A binder for the ADP-ribose 1''-phosphate phosphatase of Hypocreales must fit a site made largely of loops. Glycines and alanines there offer little side chain to grip and leave polar backbone exposed, while arginine and lysine bring positive charge on flexible arms. Any polar group that the binder covers gives up its water and needs a partner in return.

Target sequence: MTTPFVLETTTLNAVRSLPTDVYLVHATNCIAEWGAGIAAELARVFPAAFAEYKAFCHADASSRWPSPKLAGQCYIIPPQASDVARGAPKIHIVCLFTSYGYGRANTRTGKPGRDAAGKILAQTRMALKEMRTQLDVEAGKAENGPVTIYSPMFNSGAFRVPWEKTSKVIEDEFGDFEGRWLVMAPPPS

Starting design, a 66-residue minibinder: MTRKEKMIKIYNAILDALEEYAKKNGGKEAIFKIEDELFDFLEKNLPFIDLDEFQYMLDNRIEKLP

The predicted pose of the binder on its target:
């Protein structure tokens, strides 16, 4: 008998205030250096985790740009000892690669642009399936009780996917998952 | 003040105006409607602008808009 999955909002919006052992989800482009709003804060608070993120993005790069195969993947970065020693919260950082590039493609530099909304949604579903698989393996090993996940309303800003579409995919893929997913959304004005 | 610092000030001045416009005209959707024309204008008329850096900074502003 499992506790039902709960997807709800929270007023907590500061990364440094996240509880110990939670999973912070963010959506990112695959090119590692640009276009991810939360990535700049993550880089400041978690420099070692950010280094792991960048290494993952460039592991199979055969050109200036990381592989397009990253789109649709999920990478869970465990707490890094040096980050925690510097005072960062002890959390897991979950990278969902929901778009290959960001913004407009730039033919002068070769920077890839943001994927179309339908492709972003398909890649979000792929990444969430992989996240679910990785979390199920960890739950079997750790036996630490229900997982708590935090995320912004990812994909709904610069990636231009209405949150309702992303939240539907979350409910589809996590509907029978034992855990809570707390969305860091601003209160209604 | 270095050249890079001067350029960041210019980018932020443009982004401040865009953010103010967006707040008065329906939030981030207002930016989406003009973004192609904006970038076409910048690329054609201000070729010294680092458009990839400007796009990154604009996207960060968009993440915080209603």

All structures and binding outcomes here come from prediction rather than experiment. The binder meets the target mainly through its second and third helices. Each candidate carries mutations in the binder and is compared with the parent sequence, the best design up to that point.

## Candidate 1

Adding Q55E/Y56K/N60D to the binder should make binding much weaker. In the parent's third helix, Q55 hydrogen-bonds to the backbone of target R104, Y56 rests against target W34, G35 and Y102, and N60 grazes target A36 and G37. The candidate cannot be placed reliably. Replacing a neutral amide and an aromatic ring with charges may make this patch costly to bury.

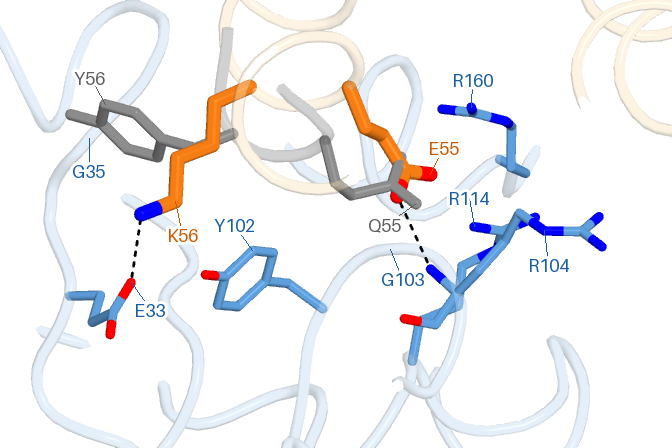
Y56K and Q55E near target G35, Y102, G103 and R104, with old side chains gray, new ones orange and target residues blue. Dashes in these pictures mark polar contacts in a single prediction; the text goes by what most predictions agree on, which may be fewer bonds.

## Candidate 2

With F39W/D52E/E53V, the binder is predicted to fall far short of the parent sequence. F39, in the second helix, originally lies against target R104. D52, in the third, hydrogen-bonds to target N106 and T109, while E53 has no lasting contact. No dependable complex emerges; the larger ring or the longer acid could be responsible.

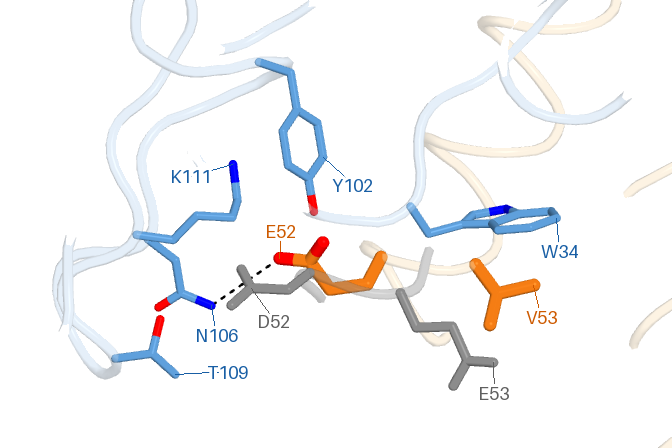
D52E and E53V with target Y102, N106, T109 and K111.

## Candidate 3

Incorporating F32L/D36K/P47R is expected to reduce affinity sharply. In the second helix, leucine preserves the contact of F32 with target R160, but lysine loses the salt bridge and backbone hydrogen bond between D36 and target R104. Loop residue R47 finds no steady partner. Although binder E43 gains a salt bridge to R104, reversing a charge beside that arginine is the likeliest liability.

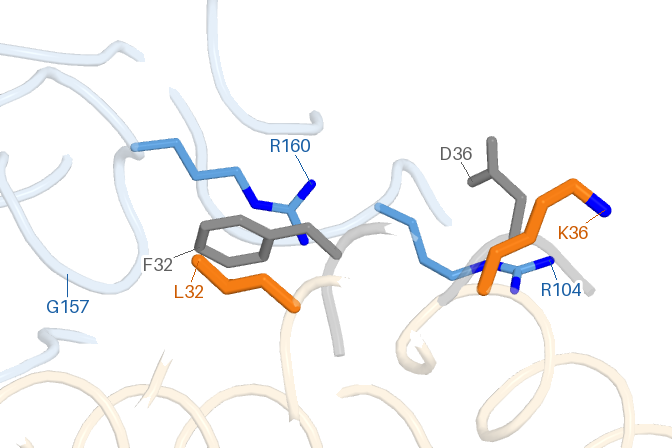
F32L and D36K with target R104, G157 and R160.

## Candidate 4

E35F/D40E/N60D should weaken binding. F35 touches target R104 and R160 but cannot form the salt bridge that E35 makes with R160. E40 loses the bridge from D40 to R104 despite keeping its charge, and binder D36 loses its backbone hydrogen bond there. D60 only skims the target. The lost polar pairings probably outweigh the ring's added contact.

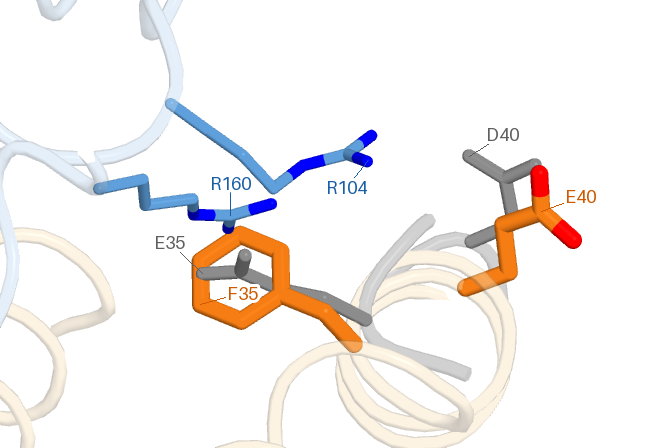
E35F and D40E with target R104 and R160.

## Candidate 5

The binder carrying F39L/E43N/D59F is predicted to underperform the parent sequence. L39 still meets target R104, and position 43 remains peripheral. In the third helix, F59 extends the contact of D59 with target A158 to A36, Y102 and F159. Meanwhile, binder Q55 shifts from target Y102 and G103 to R104, suggesting that the ring gains surface at a neighbour's expense.

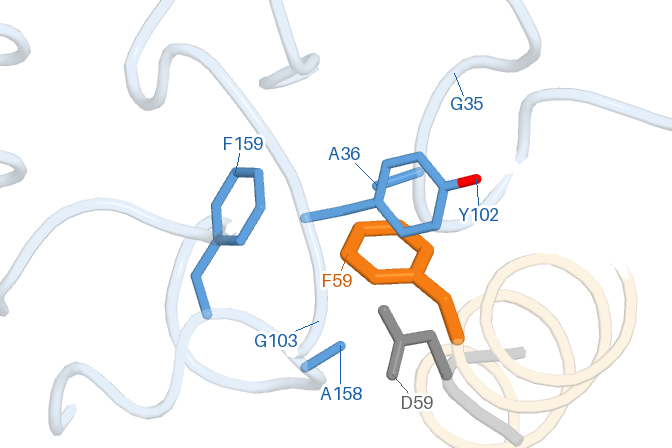
D59F with target A36, Y102, G103, A158 and F159.

## Candidate 6

Incorporating D52A/N60T/E63N is expected to lower affinity greatly. Alanine cannot make the side-chain hydrogen bonds of D52, and N63 neutralizes an acid that hydrogen-bonds to the backbone of target A158. T60 alters only a glancing contact. The binding mode becomes uncertain, so the damage cannot be traced to one position.

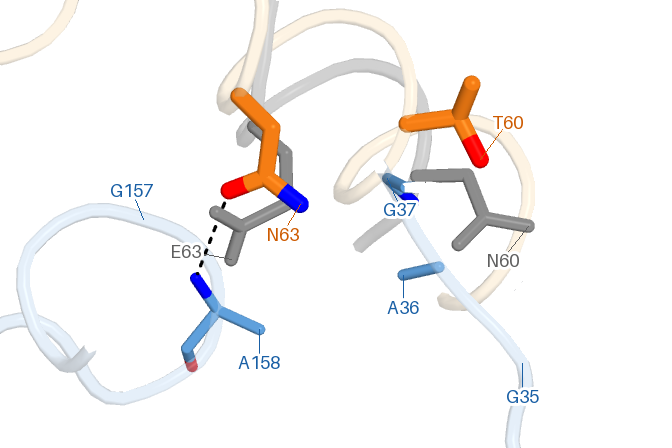
E63N and N60T with target A36, G37, G157 and A158.

## Candidate 7

Adding D52E/Y56L/I62V should loosen binding considerably. E52 retains the hydrogen bonds to target N106 and T109 but fits less closely against N106. L56 keeps target Y102 and reaches E33 while giving up W34 and G35. The shorter V62 loses target A158. Binder N60 gains a hydrogen bond to the backbone of target G37, which apparently cannot offset the poorer packing.

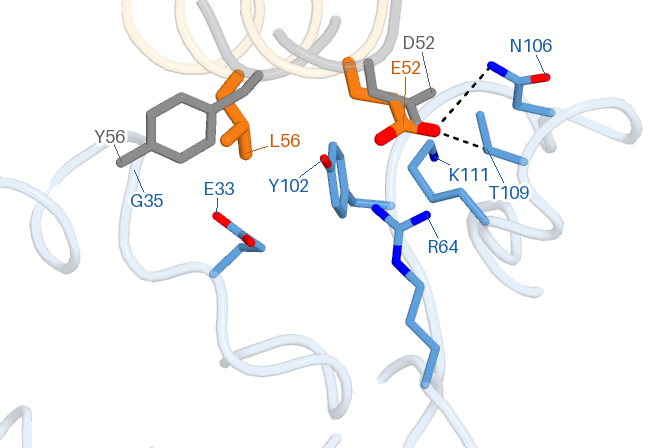
D52E and Y56L with target E33, G35, Y102, N106 and T109.

## Candidate 8

With E43L/Q55M/N60H, predicted binding is far poorer than the parent's, and no well-defined arrangement is found. E43 and N60 have only marginal contacts to lose. Methionine resembles Q55 in length but lacks its amide, so losing the hydrogen bond to the backbone of target R104 is a plausible cause.

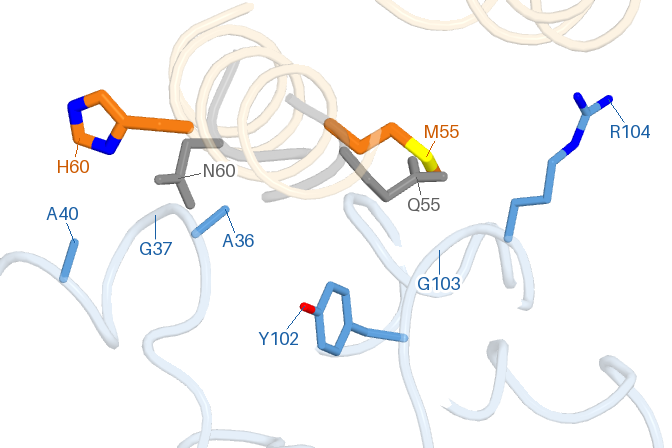
Q55M and N60H with target A36, G37, Y102, G103 and R104.

## Candidate 9

Incorporating F32K/L51P/D52E is expected to cut affinity severely. K32 puts positive charge where phenylalanine lay against target R160. Proline replaces L51, which only brushes target N106, and may distort the third helix just beside the lengthened acid at 52. With no trustworthy complex, these remain possibilities.

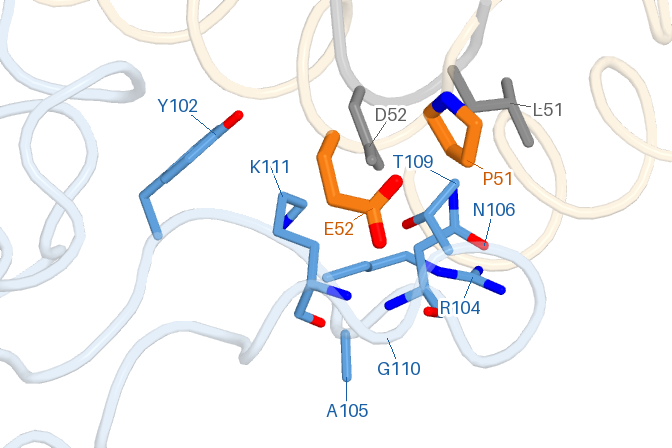
D52E and L51P laid onto the parent's pose, with target Y102, N106, T109 and K111.

## Candidate 10

F39W/Q55K/N60D should make binding much weaker. W39 enlarges the ring beside target R104, K55 replaces the amide bonded to that arginine's backbone with a like charge, and D60 makes a peripheral residue acidic. The binder's position is unresolved, although crowding and repulsion near R104 would both fit the result.

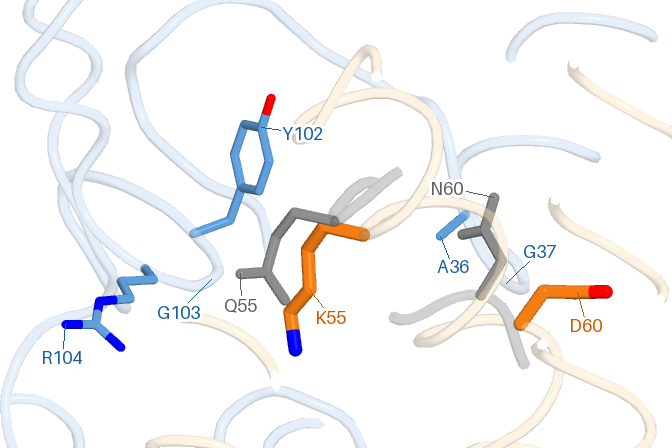
Q55K and N60D with target A36, G37, Y102, G103 and R104.

## Candidate 11

The E35V/Q55L/N60L binder is predicted to perform far below the parent sequence and settles into no clear orientation. All the new side chains are hydrocarbons, unable to supply the salt bridge of E35 to target R160 or the hydrogen bond of Q55. Hydrophobic bulk seems a poor substitute for these pairings.

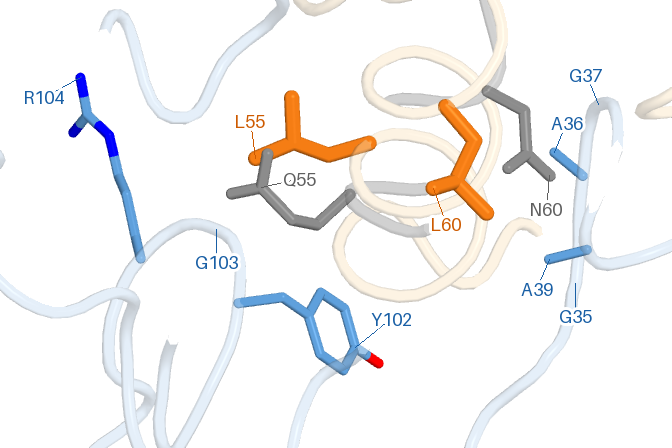
Q55L and N60L with target A36, G37, Y102, G103 and R104.

## Candidate 12

Incorporating D40E/D59Q/E63R is expected to reduce affinity steeply. E40 lengthens an acid paired with target R104, while Q59 and R63 remove the acids beside target A158. No credible placement results. Arginine's side chain cannot accept a hydrogen bond as glutamate's can, and the more positive binder may suit this basic site less well.

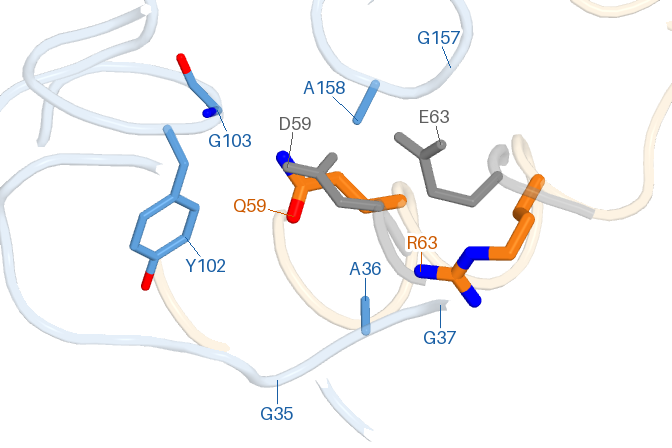
E63R and D59Q with target Y102, G103, G157 and A158.

## Candidate 13

Adding E35Y/D52G/E63N should weaken binding greatly, and the complex is again ill-defined. The mutations strip away carboxylates facing target R160, N106 and T109, and A158, respectively. Glycine also tends to destabilize helices, so both contacts and fold may suffer.

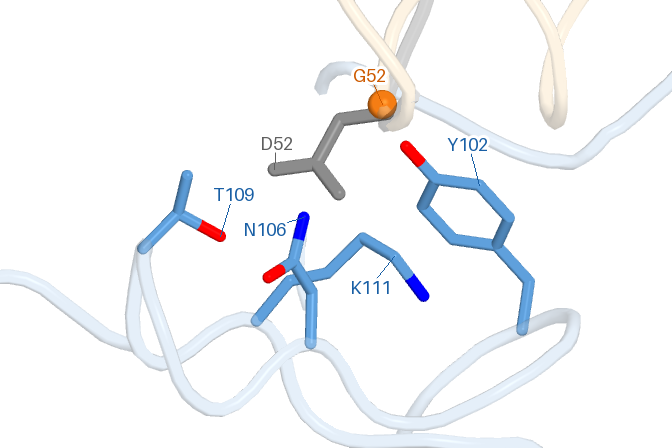
D52G laid onto the parent's pose, with target Y102, N106, T109 and K111.

## Candidate 14

With E53K/N60D/E63D, the binder is predicted to outperform the parent sequence. K53, like E53, has no steady target contact. D60 settles against target G37, which N60 only grazed. D63 loses contact with target G157 but keeps the hydrogen bond to the A158 backbone, and binder Y56 gains target A36.

Short acids may suit these backbone-rich surfaces. However, N60D also appears in candidates 1, 4 and 10, so it guarantees nothing alone. All three mutations are carried forward into the new parent sequence.

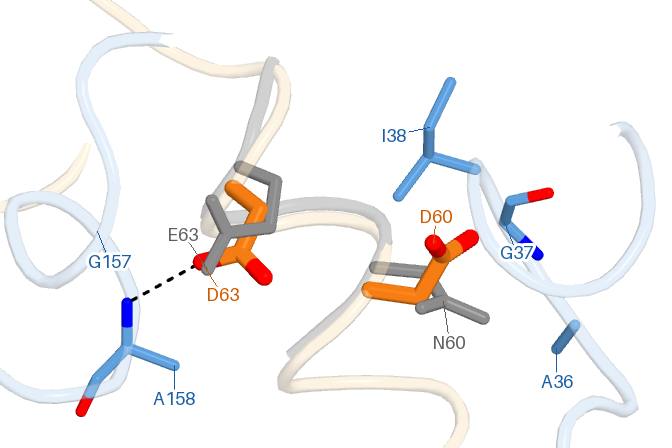
E63D and N60D with target G37, I38, G157 and A158.

## Candidate 15

Incorporating Q55N/D60M/I62V is expected to diminish affinity greatly. N55 and V62 keep their predecessors' partners, whereas M60 leaves target G37 and only skims A39. Binder Y56 gains contact with target G35, and D59 a hydrogen bond to the backbone of target G103. Losing the acid at 60 may matter, but the contacts do not explain so large a drop.

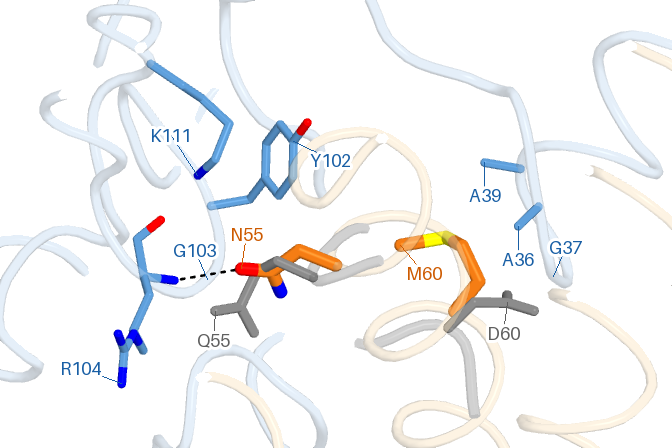
Q55N and D60M with target G37, A39, Y102, G103 and R104.

## Candidate 16

Adding F32L/F39Y/P66R should make binding tighter. L32 keeps the contact with target R160 and adds a backbone hydrogen bond, while Y39 stays against target R104. At the binder's C-terminus, where proline had no steady partner, R66 lies against target P186 and hydrogen-bonds to its backbone.

Elsewhere, binder K28 gains a hydrogen bond to the backbone of target S156, and E43 a salt bridge to target R104. Binder Q55 releases target G103 and hydrogen-bonds to K111. The wider polar network may explain the gain, though no single mutation can be credited. The success of a candidate containing F32L also strengthens the suspicion of D36K in candidate 3. These mutations join the parent sequence.

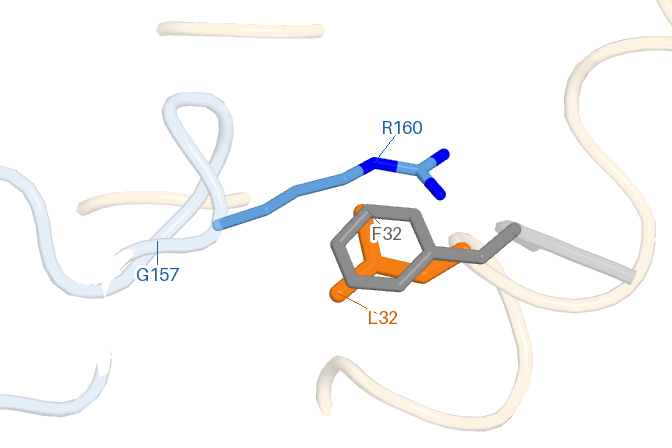
F32L with target G157 and R160.

## Candidate 17

The binder with Q55L/D60A/I62L is predicted to trail the parent sequence by a wide margin and cannot be positioned with confidence. In this parent, Q55 hydrogen-bonds to target R104 and K111, and D60 to the backbone of target I38. The nonpolar replacements can do neither, which probably hurts, while L62 changes the shape presented to target G157 and A158.

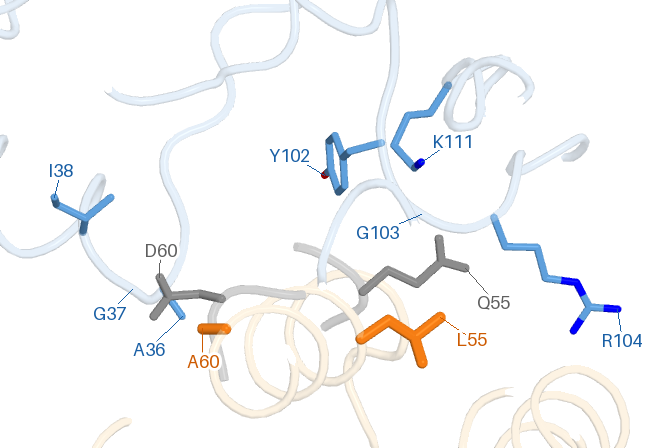
Q55L and D60A with target G37, I38, Y102, R104 and K111.

## Candidate 18

Incorporating D36N/D52A/Y56D is expected to reduce affinity drastically. N36 lacks the charge to pair with target R104, A52 lacks the group that bonds to target N106 and T109, and D56 removes the ring lying against target A32, A36 and Y102. No reliable structure of the complex is obtained, and any of these losses could contribute.

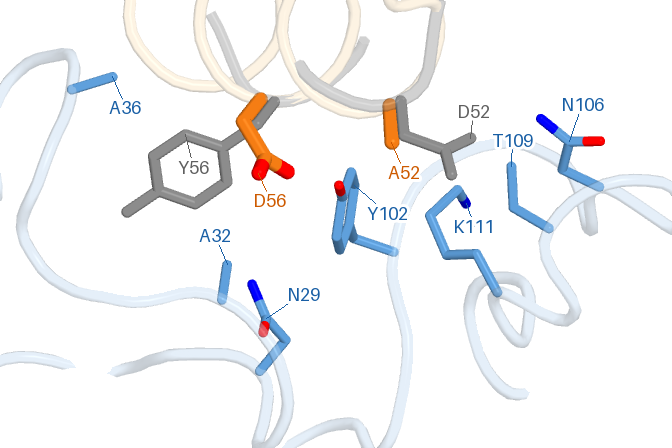
Y56D and D52A laid onto the parent's pose, with target A32, A36, Y102, N106 and T109.

## What the target asks of a binder

The best design is candidate 16, which differs from the start by F32L/F39Y/E53K/N60D/E63D/P66R. It is predicted to bind better, with a confidently modelled interface.

Final sequence: MTRKEKMIKIYNAILDALEEYAKKNGGKEAILKIEDELYDFLEKNLPFIDLDKFQYMLDDRIDKLR

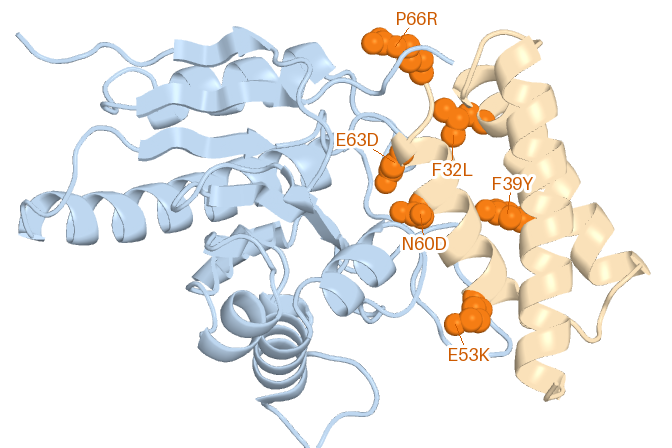
The whole final complex, with the target pale blue, the binder pale orange and side chains that differ from the start as orange spheres.

On the binder's second helix, the predictions favor acids facing the target's arginines: E35 for R160, and D36, D40 and E43 for R104. Uncharged side chains, L32 and Y39, lie against the same arginines.

On the third helix, they favor aspartate at 52 for target N106 and T109, glutamine at 55 for the R104 backbone and K111, and tyrosine at 56 against target Y102. Every candidate altering one of these positions fares far worse, even with a conservative substitution. The short acids D60 and D63 bond to the backbone of target I38 and A158, while D59 and I62 cover A158. At the edge, binder K28 and R66 reach the backbone of target S156 and P186.

The predictions argue against putting positive charge directly beside the target's arginines, trading hydrogen-bonding side chains for hydrophobic bulk, and assuming that similar residues of different length are interchangeable. Because the mutations always come in groups, these preferences are firmer as a pattern than at any single position.